Target, a resolvase/invertase-type recombinase catalytic domain-containing protein from Pedobacter: MKEEGKGLLAVGYARIGRSGDMRDLDRQAEQIYNFCQKHGIKLNLVLSEQGERGMSWKILEDILKESNRRLDMVVVAEMGNLSRDVGWLLLKQAEFESRYGVELISVRGSQLSVDKNGEMRMG

Starting minibinder, 72 residues: MKNNLRFYIEAKEGDFDITIFADEDSKELILLLFKLLVKYKFKVEFKPKNKDDSKKVAEKYKKEFEKIKKEQ

The site centered on a target strand, Leu45 to Glu49, and a neighboring helical surface bearing Met55, Ile59 and Ile63. The binder's second strand paired with that strand through backbone hydrogen bonds, while its first helix covered the hydrophobic surface and formed salt bridges with target Lys42 and Arg70. All structures and outcomes here were computed, and none was confirmed by experiment.

Each design was compared with the reference, the best design so far, initially the starting binder. Residues belong to the binder unless marked as the target's.

The first design combined Glu28 to Met, Leu36 to Tyr and Leu37 to Met, and predicted affinity decreased sharply. No reliable pose emerged. Removing Glu28's salt bridge with target Arg70, or crowding target Asp62 and Ile63 with tyrosine, might have contributed.

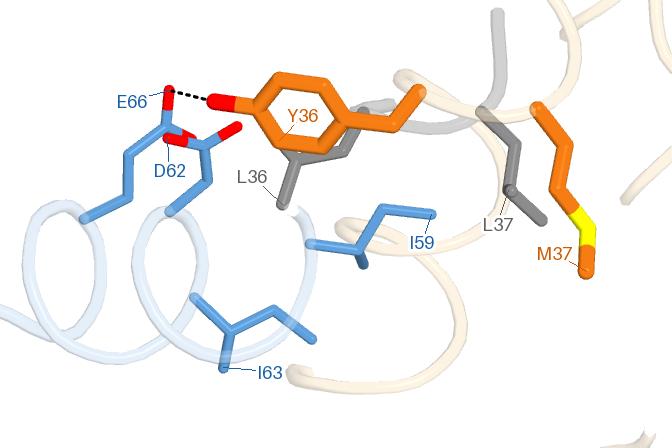
Leu36 to Tyr and Leu37 to Met near target Ile59, Asp62 and Ile63, with old side chains gray, new ones orange and target residues blue. Each close-up shows one of several predicted models, with close polar atoms joined by dashes; only those that persist from model to model count as bonds in the text.

Phe16 to Val with Leu29 to Ile was strongly favored by the calculation. Phe16, on the pairing strand, had lain against target Glu49, Ser56 and Ile59; valine instead met target Met55, a suitably nonpolar partner. In the helix, Ile29 kept target Asn44, Leu45 and Leu71 but left Ile63. The binder shifted, and Thr19 replaced Asp17 as backbone partner of target Ser48. Both swaps were carried forward.

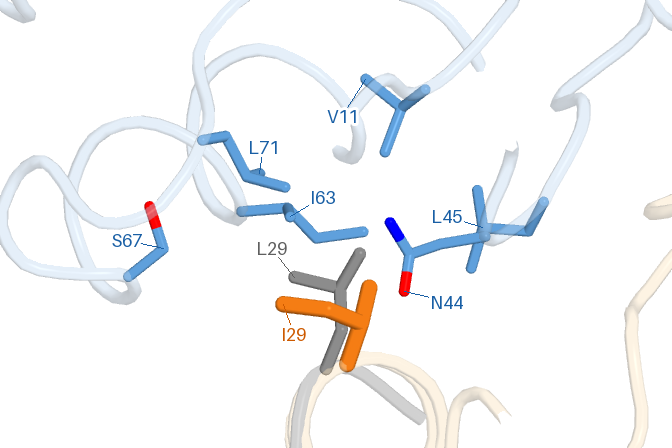
Leu29 to Ile among target Asn44, Leu45, Ile63 and Leu71.

Leu32 to Asn was expected to give a weaker binder. Leucine had rested against target Glu66 and Ser67, whereas asparagine only grazed that glutamate, suggesting that nonpolar bulk mattered even beside polar residues.

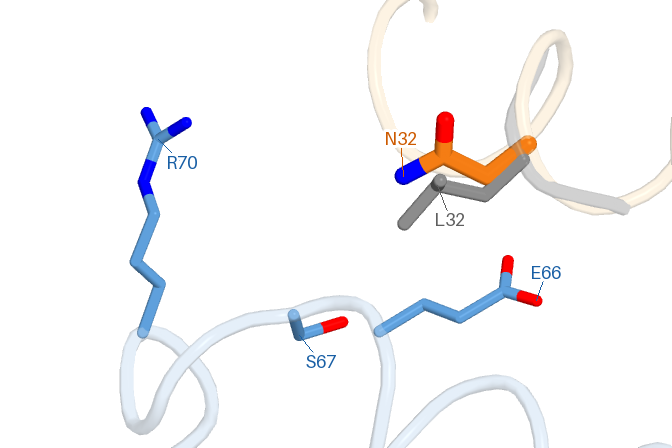
Leu32 to Asn beside target Glu66, Ser67 and Arg70.

With Asp15 to Lys and Leu33 to Ala, predicted affinity decreased. Alanine scarcely reached target Leu45 and Ile63, which Leu33 had covered, and Lys15 made only glancing contacts in a shifted pose. A hydrophobic gap was plausible, but the alanine was not tested alone.

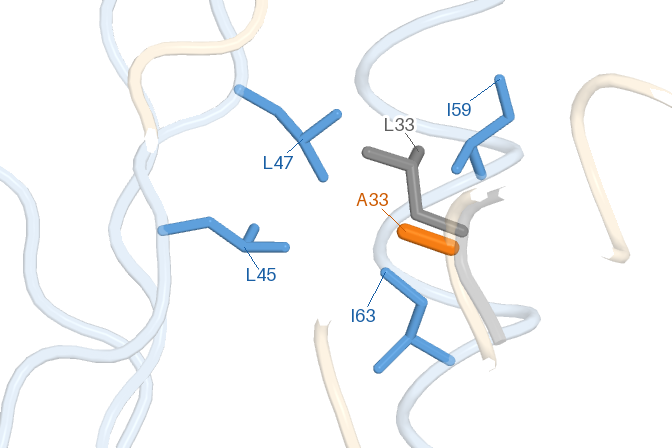
Leu33 to Ala facing target Leu45, Leu47, Ile59 and Ile63.

Asp15 to Lys alone was disfavored by the calculation. Neither side chain held a steady target contact, so the cost may have been indirect: the binder moved, and Ile18 lost its packing against target Ser56.

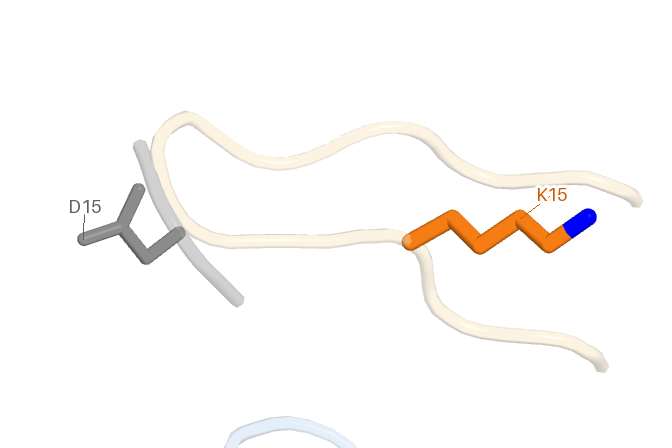
Asp15 to Lys, with the old binder overlaid on the new pose.

Ile18 to Leu, Leu33 to Phe and Leu37 to Ile together decreased predicted affinity greatly. Phe33 reached further, adding target Leu47 and Ile59, but Leu18 only skimmed the target and Val16 left target Met55. Position 37 stayed peripheral. Extra bulk under the helix may have displaced the binder's strand.

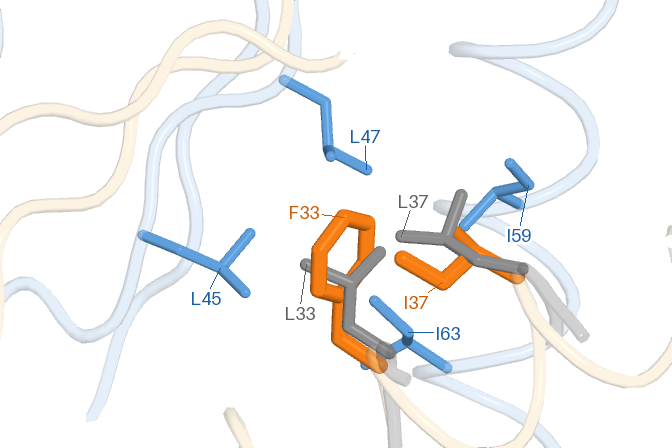
Leu33 to Phe and Leu37 to Ile near target Leu45, Leu47, Ile59 and Ile63.

Leu36 to Val increased predicted affinity and entered the reference. This helix position kept target Asp62 and traded target Ile63 for Ile59, while Lys39 gained a salt bridge with that aspartate. The shorter side chain perhaps let the charges approach.

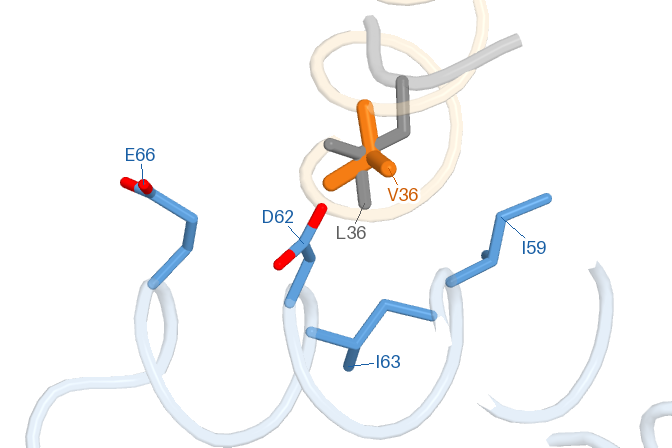
Leu36 to Val beside target Ile59, Asp62 and Ile63.

The calculation disfavored Ser26 to Thr. Serine, early in the helix, had hydrogen-bonded to target Asn44; threonine touched target Lys42 and Asn44 without that bond, and the pose shifted. Its added methyl may have turned the hydroxyl away.

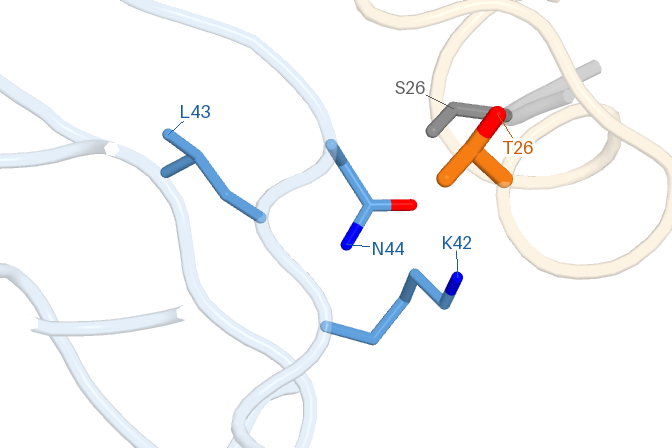
Ser26 to Thr near target Lys42, Leu43 and Asn44.

Ile18 to Phe with Leu32 to Tyr was expected to bind far more weakly. Ile18 had contacted target Met55 and Ser56, and Leu32 target Glu66 and Ser67. Aromatic rings may have been too large there, though the complex was too uncertain to tell.

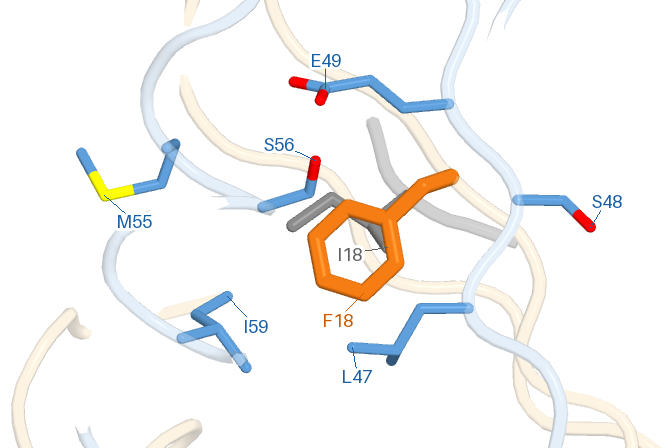
Ile18 to Phe near target Leu47, Met55, Ser56 and Ile59.

For Ala22 to Asn plus Glu28 to Ala, predicted affinity fell steeply. Loop position 22 lost its faint contacts, and the strand pairing shifted. Alanine at 28 could not preserve the salt bridge or packing with target Arg70, a likely but unisolated cause.

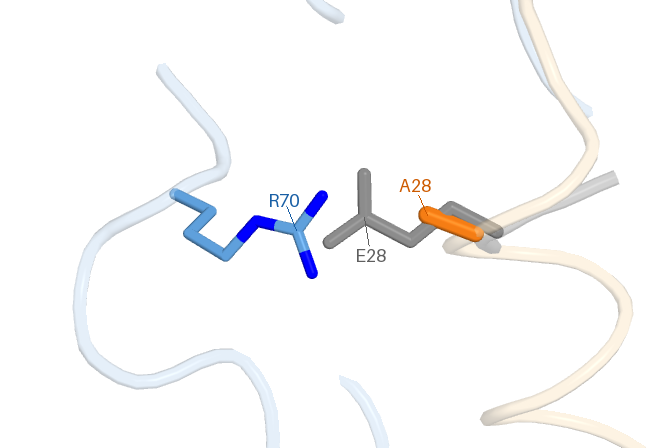
Glu28 to Ala opposite target Arg70.

Ile30 to Thr was strongly disfavored by the calculation. Isoleucine had no lasting target contact, and threonine gained a hydrogen bond to target Asn44, so the contacts did not explain the result. Ile30 may have supported the binder's own fold.

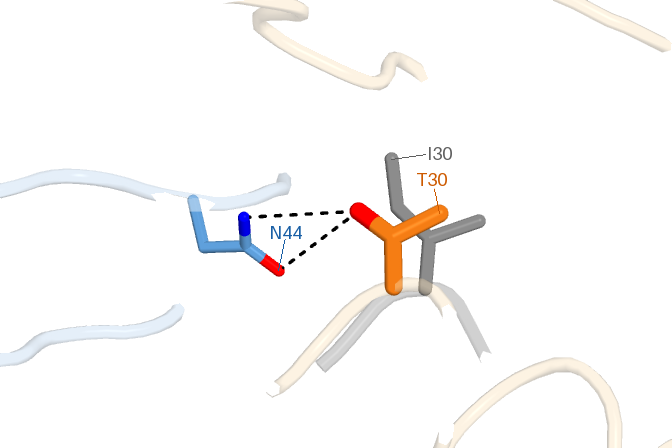
Ile30 to Thr near target Asn44.

Leu5 to Asp, Asp23 to Ser and Val36 to Leu were together expected to give a stronger binder, and all were carried forward. Both loop swaps shed contacts: position 5 with target Leu43, and position 23 with target Lys42 and Asn44. Leu36 regained target Ile63. As the pose shifted, Val16 reached target Ile59, Ile18 met target Leu47, and Asp17 again paired with target Ser48. This seating may have outweighed the losses, but it did not show that leucine itself beat valine.

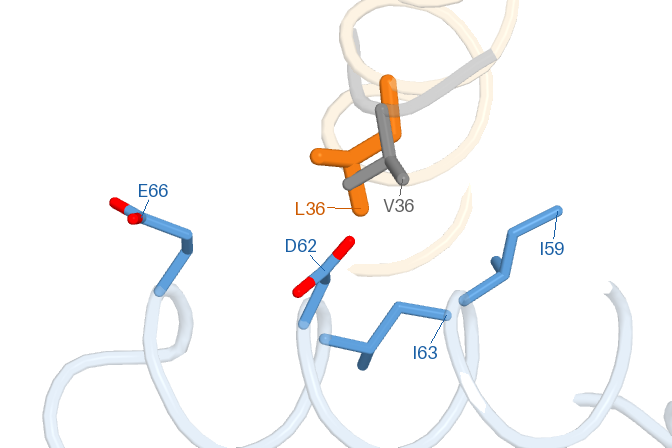
Val36 to Leu beside target Ile59, Asp62 and Ile63.

Leu32 to Lys with Phe42 to Tyr brought a large decrease in predicted affinity. Leu32 had covered target Ile63, Glu66 and Ser67. Lysine hydrogen-bonded to that glutamate's backbone but sat near target Arg70, probably repelling it. Tyr42 retained the packing against target Met55 and Ile59.

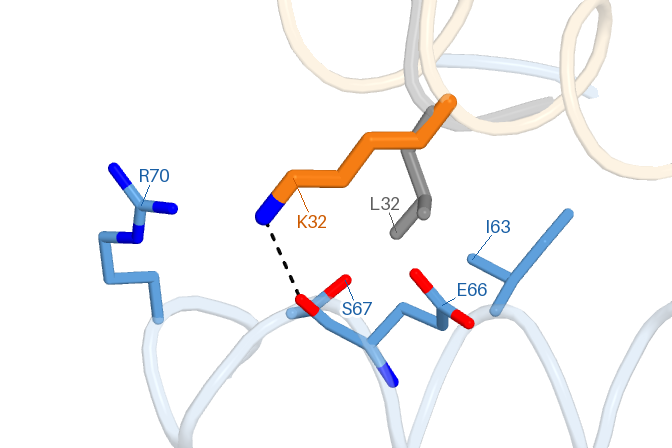
Leu32 to Lys among target Ile63, Glu66, Ser67 and Arg70.

Asp15 to Met with Phe42 to Leu left predicted affinity about unchanged. Position 15 remained marginal, while Leu42 only brushed target Met55 and Ile59, suggesting that the ring in this loop was dispensable.

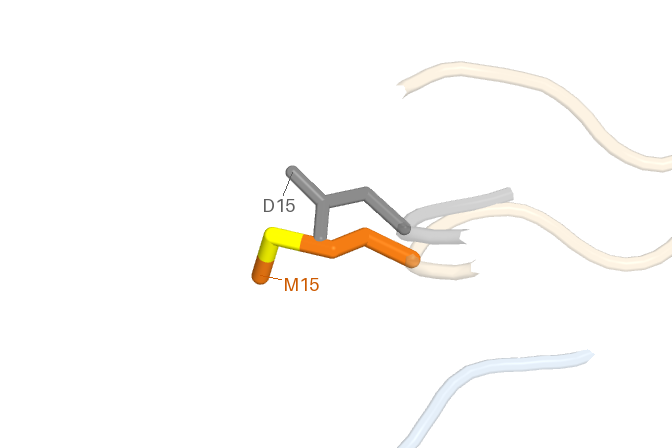
Asp15 to Met, with no target residue close enough to draw.

Ile20 to Leu was expected to make a much weaker binder. This strand residue went from grazing target Leu45 to resting against it, but Val16 lost target Ile59 and Asp25 lost target Leu9. Isoleucine's beta branching, which suits strands, may have maintained the surrounding fit.

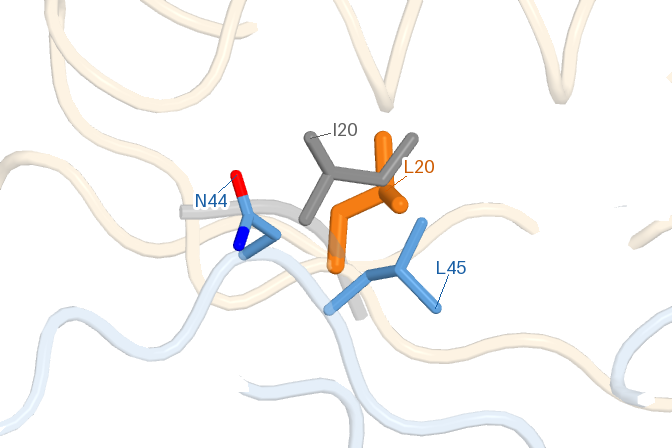
Ile20 to Leu beside target Asn44 and Leu45.

The reversal Val16 to Phe decreased predicted affinity sharply. The ring kept target Met55 but exchanged target Ile59 for the polar Glu49 and Ser56, presumably poorer partners. This isolated swap suggested that valine had contributed to the earlier gain.

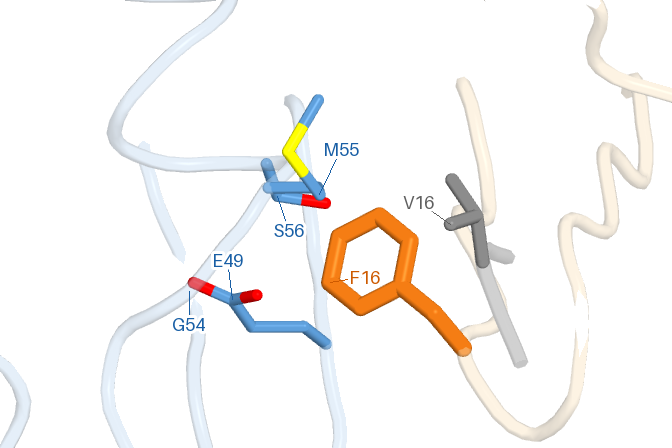
Val16 to Phe near target Glu49, Met55 and Ser56, with the old binder overlaid on the new pose.

The calculation heavily disfavored Ile20 to Leu, Phe21 to Leu and Phe42 to Tyr together. Leu21 kept target Tyr33 and Leu43 but lost the backbone bond to target Asn44, and Tyr42 lost target Ile59. Leu20, again against target Leu45, had been costly alone, so the other swaps could not be judged.

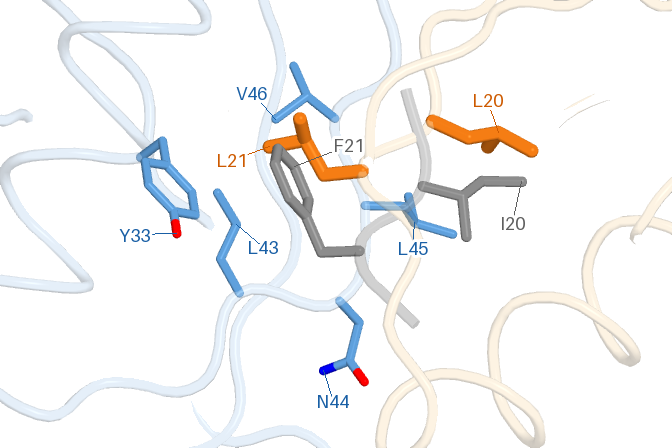
Phe21 to Leu and Ile20 to Leu near target Tyr33, Leu43, Asn44 and Leu45.

Phe21 to Tyr with Phe42 to Met was neither favored nor disfavored by the calculation. Tyr21 preserved the packing with target Tyr33 and Leu43 and the backbone bond to target Asn44. Flexible, nonpolar Met42 still covered target Met55 and Ile59. The reference was kept.

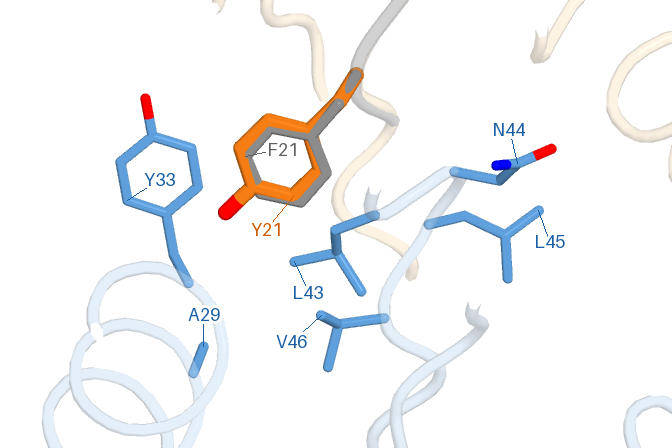
Phe21 to Tyr beside target Tyr33, Leu43 and Asn44.

Glu28 to Tyr with Leu37 to Gln was expected to be a far weaker binder. No dependable pose was found. Tyrosine removed the charge facing target Arg70, while glutamine made a helix position near target Ile59 polar; either could have mattered.

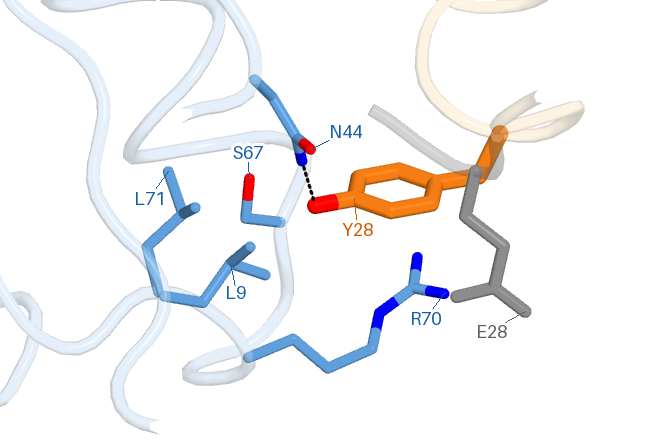
Glu28 to Tyr near target Ser67, Arg70 and Leu71.

The best design carried Leu5 to Asp, Phe16 to Val, Asp23 to Ser and Leu29 to Ile, with position 36 back at leucine. Its interface was confidently modelled, and its predicted affinity was far above that of the start.

Its sequence: MKNNDRFYIEAKEGDVDITIFASEDSKEIILLLFKLLVKYKFKVEFKPKNKDDSKKVAEKYKKEFEKIKKEQ

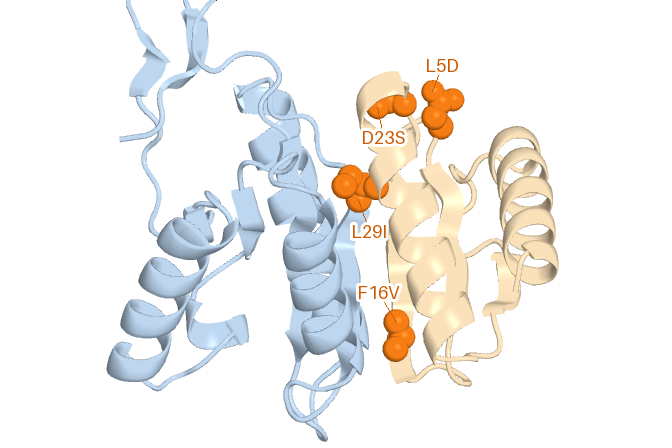
The whole final complex, with the target pale blue, the binder pale orange and changed side chains as orange spheres.

Against this target, the predictions favored a strand whose Asp17, Thr19 and Phe21 backbones paired with target Ser48, Val46 and Asn44. They preferred compact valine at 16 against target Met55 and Ile59, and isoleucine at 20. The best design also kept isoleucine at 18 and a ring at 21 against target Tyr33, where tyrosine appeared acceptable.

Along the helix, the favored arrangement set aliphatic residues at 29, 32, 33 and 36 over the patch around target Leu45, Ile63 and Leu71. At its rim, Asp25 and Glu28 met target Lys42 and Arg70, and Tyr40 hydrogen-bonded to target Lys58 and Asp62. Position 42 seemed to accept several nonpolar side chains.

Single swaps argued against lysine at 15, phenylalanine at 16, leucine at 20, threonine at 26 or 30, and asparagine at 32. With less certainty, combined swaps argued against losing the acid at 28, placing positive charge near target Arg70, or adding aromatic bulk at 18, 32, 33 or 36.